# Mutating a minibinder against a DUF4878 domain-containing protein

The target is a DUF4878 domain-containing protein from Chitinophagaceae.

Target sequence: MRTLFIVLLMSTIIATGCNSSPKDPQSDPKALAEAIFAAAKSGNYSTLPALIAADADGDSKMIAQAASDQNIQTEFKKHFEKGKVSGEPVVNGDAASVNILFGPDGTKEETFEMVKKDGKWYLHSF

Starting binder: DEEDEEEARRLADEIFRRYRDLRRGPGRLRFMVIVLLEILRRLVRENGIDISEEEIIRIVIERIENN

Computed backbone of the complex, before any changes:
Amino acid sequence: MRTLFIVLLMSTIIATGCNSSPKDPQSDPKALAEAIFAAAKSGNYSTLPALIAADADGDSKMIAQAASDQNIQTEFKKHFEKGKVSGEPVVNGDAASVNILFGPDGTKEETFEMVKKDGKWYLHSF
Amino acid sequence: DEEDEEEARRLADEIFRRYRDLRRGPGRLRFMVIVLLEILRRLVRENGIDISEEEIIRIVIERIENN
């Protein structure tokens, strides 16, 4: 009974501060990287094509193909499900670099290069 | 074995044809190489093709460089 009232009160406060529930993975470079890893963990591959720049490199376009190709889907999950952001993004205008760890054991170093278009971040290369 | 090598090359050509649009554009293609290598390894194993890991890698690299 008291727990329910506390939850309702916190829900009201949190609802007015909608910032605590980010809903756009393309709002910043770190959120974008984490959304890519989350897709691998959860199996929600259909979200990936919208995260990839139209002029992206082949590696990044291959991530988008996980939405429709089981061979790519298998390899994407294997290589990104243990992925994490390493350090803080470097942002310069409409370009960003996000260092990551990925691979089957989560230890391969790489850098996501991202571009901002029409107020949204996209994976461009890595 | 030359026949096994030729069969592996035919499988690689099918894989690369399927993904040819991904090979265009800038970038290093490092993840693409990993993915295509894993796909070819799986198909080689599933088809009982007797070739070395080194040969599988060579076939994939040649396809990346030539197309």

All structures and outcomes here are computed predictions, and none has been checked by experiment.

## The binder's loop and its flanks

Q: Tyr19Val+Arg30Asn: keep or toss, binding-wise?

A: Toss; predicted binding worsens. Val19 still touches target Ile72 but loses tyrosine's hydrogen bond and packing with target Asp69. Asn30 retains the backbone hydrogen bond to target Asp59 but, being uncharged, gives up the salt bridge to target Glu110. Either mutation could be responsible.

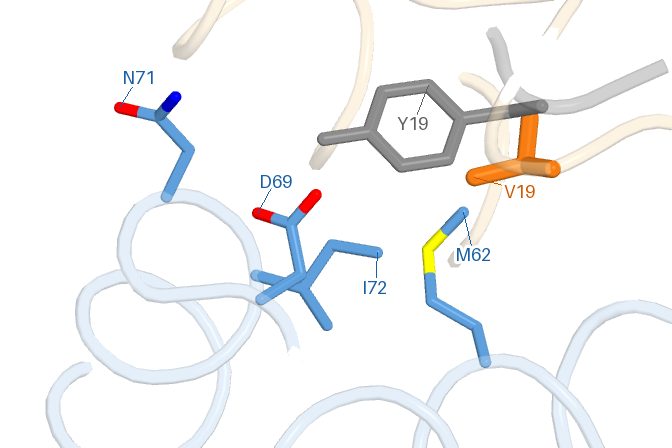
Tyr19Val near target Asp69 and Ile72, with the old side chain gray, the new one orange and target residues blue. In every panel, a dashed line is a polar contact in that particular model; some don't hold up in repeat predictions, and the text doesn't count them.

Q: Would you keep the Leu22Tyr mutant or drop it?

A: Drop it; modelled binding suffers. Leu22 rests against target Lys61, Met62 and Gln65. The bulkier tyrosine also reaches target Gly58, but binder Arg18 loses its salt bridge to target Asp69, which may offset the extra packing.

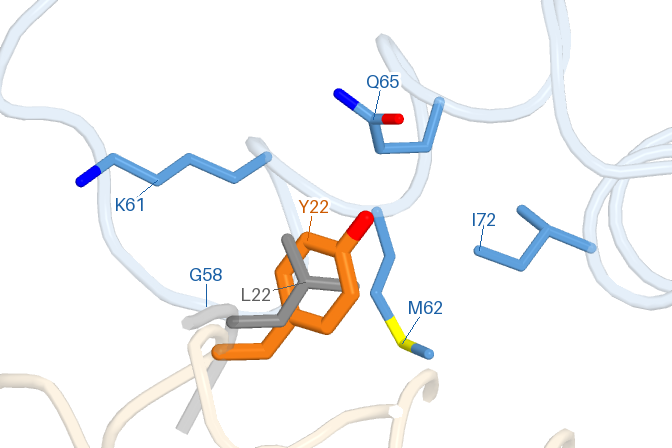
Leu22Tyr beside target Gly58, Lys61, Met62 and Gln65.

Q: How would you rate Leu22Gln for its effect on binding?

A: Harmful, the prediction says. Glutamine stays against target Met62 and Gln65 but leaves Lys61, and binder Glu38 loses its salt bridge to target Lys78. Both replacements so far add polarity, suggesting that position 22 prefers leucine's purely hydrocarbon side chain.

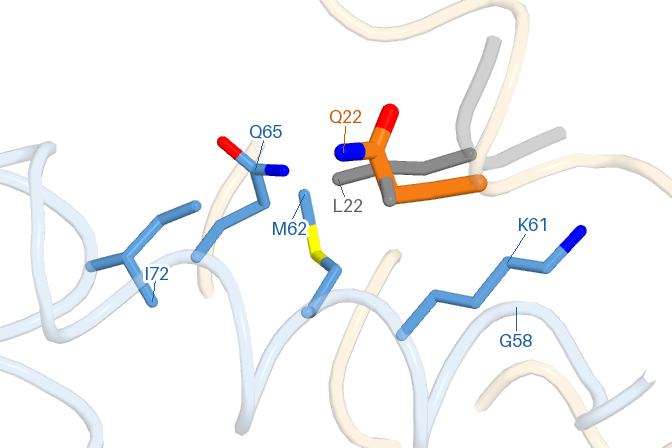
Leu22Gln with target Lys61, Met62 and Gln65.

Q: Relative to the parent, would Arg18Lys+Arg28Ile be expected to raise or lower binding?

A: Neither; predicted binding is about the same, and the starting design remains the parent. Lys18 preserves the salt bridge to target Asp69. Ile28 forfeits the one to target Glu110 and only grazes target Asp59 and Phe126, so that bridge seems dispensable here.

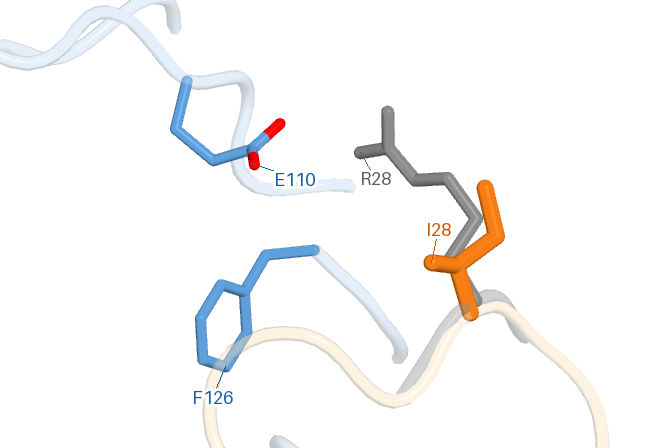
Arg28Ile near target Glu110 and Phe126.

Q: If the Arg18Lys+Phe31Tyr mutant were made, would it lose grip on the target?

A: No, its predicted grip tightens greatly, and it becomes the parent. Lys18 again pairs with target Asp69. Like phenylalanine, Tyr31 nestles among target Asp59, Met62, His79, Phe80 and Phe126, with a backbone hydrogen bond to Asp59. Its hydroxyl may suit this partly polar pocket, but the unchanged contacts don't explain the gain, and neither mutation is tested alone.

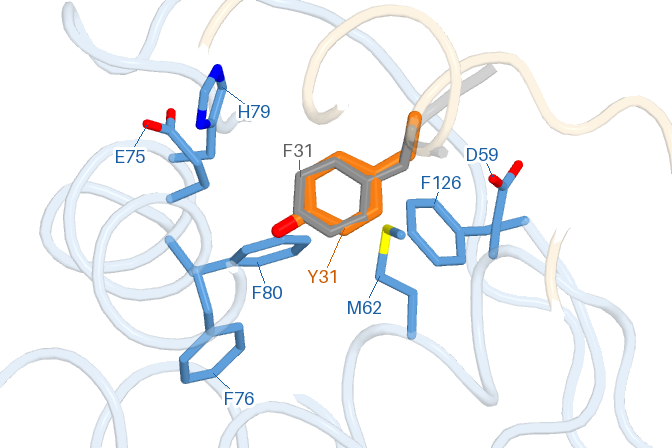
Phe31Tyr among target Asp59, Met62, His79, Phe80 and Phe126.

Q: Leu29Phe+Glu38Gln: keep or toss?

A: Toss; computed binding falls far below the new parent's. Phe29 makes the same contacts as leucine, with target Gly58 and Asp59. Gln38 removes a like-charge pairing with target Glu75 but also the salt bridge to target Lys78, possibly a poor trade. Binder Lys18 and Tyr19 also let go of target Asp69.

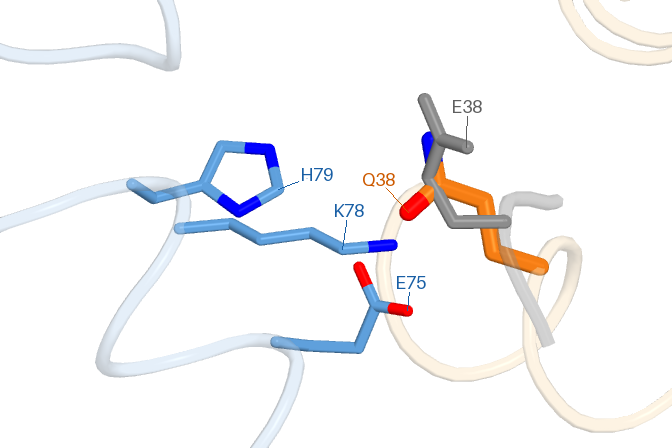
Glu38Gln beside target Glu75, Lys78 and His79.

Q: Would you keep Leu22Thr+Arg30Lys or drop it?

A: Drop it; predicted binding suffers badly. The smaller, polar Thr22 hydrogen-bonds to target Gln65 and touches Gly58 and Lys61, but loses leucine's hydrophobic contact with target Met62. Lys30 preserves arginine's interactions, while binder Leu29 loses its backbone hydrogen bond to target Asp59. Earlier mutants cast suspicion on position 22, though this pair cannot settle it.

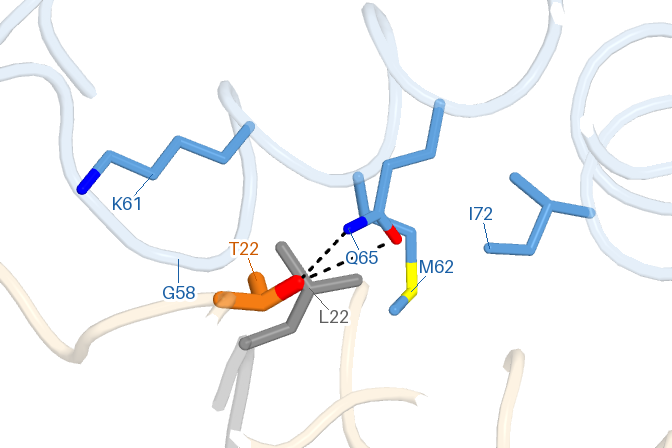
Leu22Thr with target Gly58, Lys61, Met62 and Gln65.

## The first helix and the adjoining loop

Q: How does Tyr19His rate as a change to binding?

A: Beneficial, by prediction, and it joins the parent. Tyr19 touches target Asp69 and Ile72, whereas His19 has no lasting target contact, and binder Lys18 and Leu22 also disengage. In exchange, binder Glu5 forms a salt bridge with target Lys78, binder Glu38 hydrogen-bonds to target His79, and binder Ile39 meets target Ile72. The binder appears to settle into a different, more favorable pose.

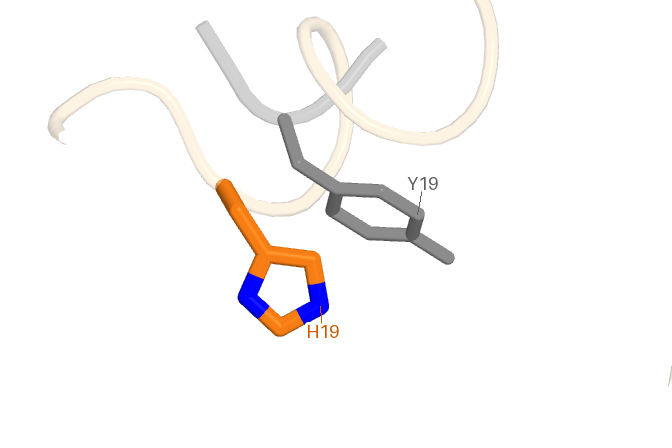
Tyr19His, with the old binder laid onto the new pose and no target residue close enough to draw.

Q: Should Phe16Ala+Asp21Glu raise or lower binding relative to the parent?

A: Lower it sharply, according to the model. Neither position holds the target before or after, yet binder Glu5, Arg28 and Leu29 lose their respective links to target Lys78, Phe126 and Gly58. Removing a large ring may disturb the binder's own packing, although Asp21Glu could contribute.

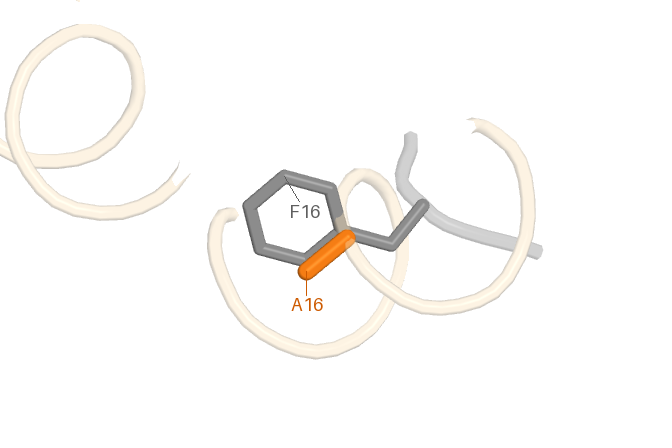
Phe16Ala, with no target residue near enough to show.

Q: Would a Leu22Glu mutant lose grip on the target?

A: Yes, its modelled grip loosens greatly. Neither Leu22 in this parent nor its replacement steadily touches the target, but the same Glu5, Arg28 and Leu29 links disappear. Since every mutant replacing Leu22 fares worse, leucine may also help shape the binder's loop.

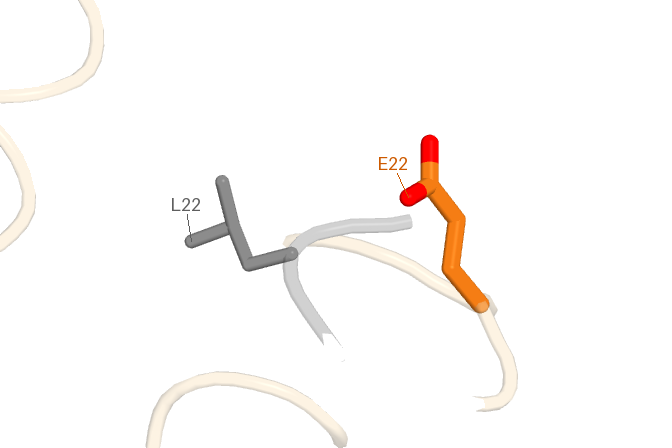
Leu22Glu, with the old binder overlaid on the new pose and no target residue within drawing range.

Q: Gly25Ala: keep or toss, as far as binding goes?

A: Toss; binding is predicted to weaken. Neither residue engages the target, but losses elsewhere include the salt bridges from binder Glu5 and Arg30 to target Lys78 and Glu110, although binder Asp1 picks up Lys78. Glycine allows backbone angles that alanine disfavors, and the loop may need them.

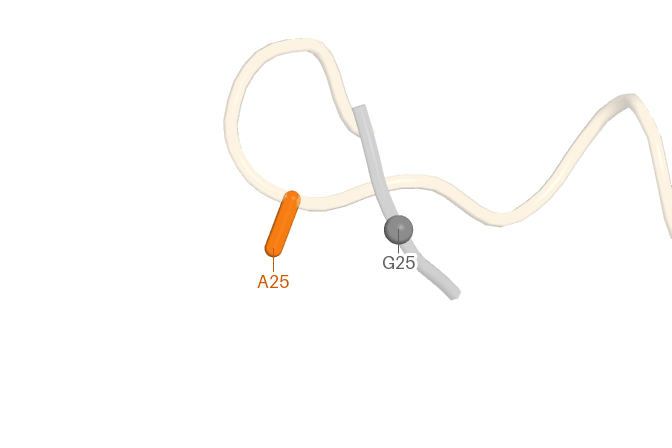
Gly25Ala, with no target residue close enough to appear.

## The second helix and the loop leading into it

Q: Would you keep the Glu38Met mutant or drop it?

A: Drop it; computed binding suffers severely. Methionine still lies against target Glu75 but loses glutamate's salt bridge to target Lys78 and hydrogen bond to target His79. Together with the earlier glutamine mutant, this suggests the carboxylate is worth having despite the negative charge nearby.

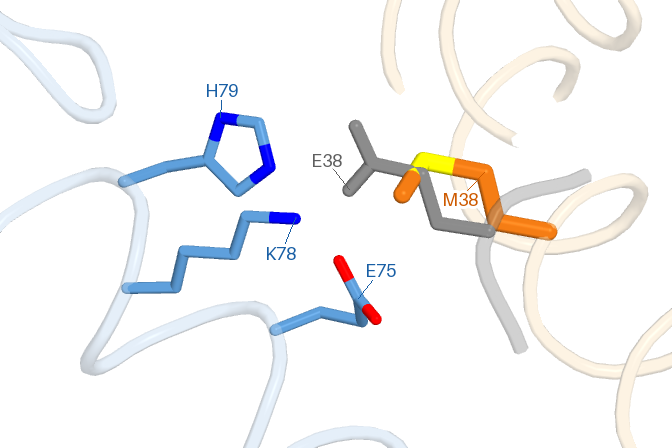
Glu38Met next to target Glu75, Lys78 and His79.

Q: How would you rate Pro26Gly+Met32Val for binding?

A: Very harmful, in the prediction. In the parent, Pro26 makes no stable target contact, while Met32 lies against target Gly58 and Met62 and hydrogen-bonds through its backbone to Asp59. The mutant cannot be placed reliably, so its contacts are unknown. A floppier loop or a shorter, less helix-friendly valine could be at fault.

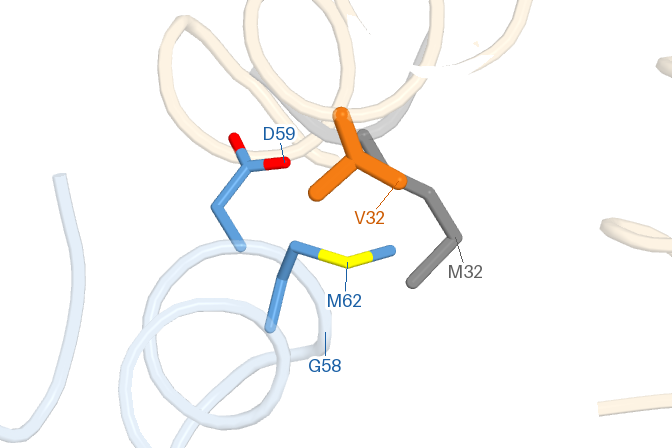
Met32Val, with the mutant laid onto the parent's pose, near target Gly58, Asp59 and Met62.

Q: Compared with the parent, would Gly25Ala+Arg28Lys raise or lower binding?

A: It is expected to lower it. Arg28 hydrogen-bonds to the backbone of target Phe126; Lys28 instead touches target Asp57 and bonds backbone to backbone with target Asp59. The losses elsewhere match those of Gly25Ala alone, so lysine's share is unclear.

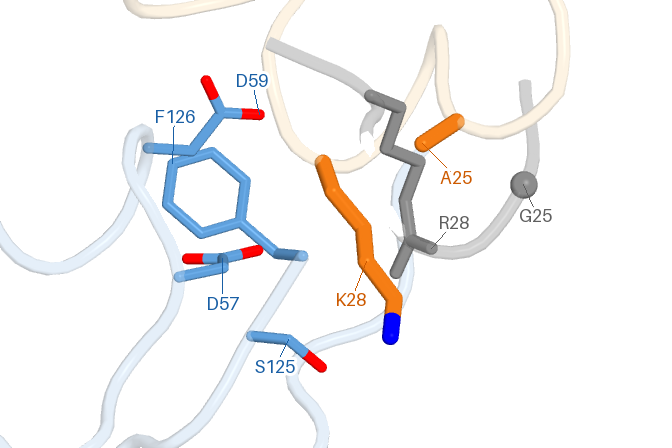
Gly25Ala+Arg28Lys with target Asp57, Asp59, Ser125 and Phe126.

Q: If Arg28Lys were made alone, would the binder lose grip?

A: Yes, its predicted grip loosens greatly. Lys28 pairs with target Glu110 and leans on target Phe126, but the hydrogen bond to that residue's backbone is gone, as is binder Glu5's salt bridge to target Lys78. Arginine's longer reach may help hold this pose, though it seemed dispensable in the starting one. The contacts don't explain why the double mutant suffers less.

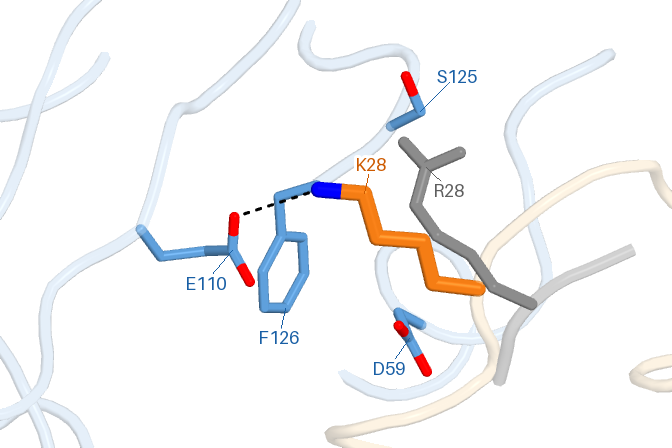
Arg28Lys near target Asp59, Glu110, Ser125 and Phe126.

Q: Pro26Gly on its own: keep or toss?

A: Toss; modelled binding is far worse. Neither residue holds the target directly. Binder Arg28 gains a salt bridge to target Glu110, but binder Arg30 loses its own, and binder Glu5 loses its bridge to target Lys78. Proline's rigidity probably organizes the loop, and the earlier double mutant's decline need not reflect Met32Val.

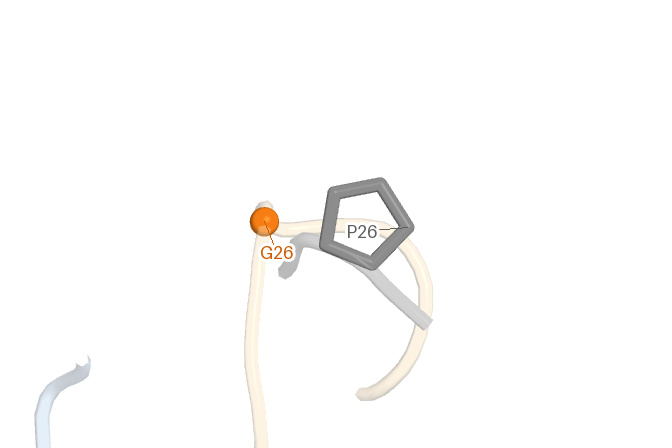
Pro26Gly, with the old binder superimposed on the new pose and no target residue near enough to draw.

## The whole interface

The best design is Arg18Lys+Tyr19His+Phe31Tyr, predicted to bind far better than the start, with a confidently modelled interface.

Final binder: DEEDEEEARRLADEIFRKHRDLRRGPGRLRYMVIVLLEILRRLVRENGIDISEEEIIRIVIERIENN

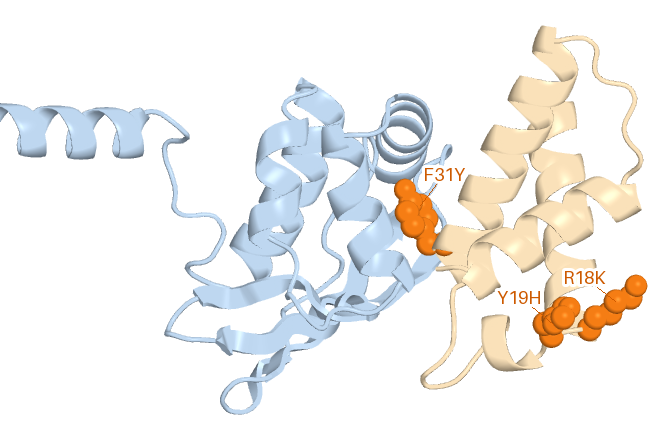
The final complex, with the target pale blue, the binder pale orange and side chains that differ from the start as orange spheres.

The predictions favor a binder whose backbone at positions 30 to 32 hydrogen-bonds to target Asp59, with an aromatic ring at 31 (tyrosine in the best design) among target Met62, His79, Phe80 and Phe126. Hydrophobic Met32, Val35 and Ile39 extend the binder's packing across target Met62, Ile72 and Glu75.

Around this center, they favor glutamate at 38 for target Lys78 and His79, and arginine at 28 for the backbone of target Phe126. Binder Glu5, Arg30 and Arg42 add salt bridges to target Lys78, Glu110 and Glu75, respectively. Histidine is preferred to tyrosine at 19, even at the cost of the contacts with target Asp69.

The predictions argue against removing the charge at 38, swapping Arg28 for lysine, or replacing Leu22, Gly25 or Pro26, loop residues that appear to support the final pose without steadily touching the target.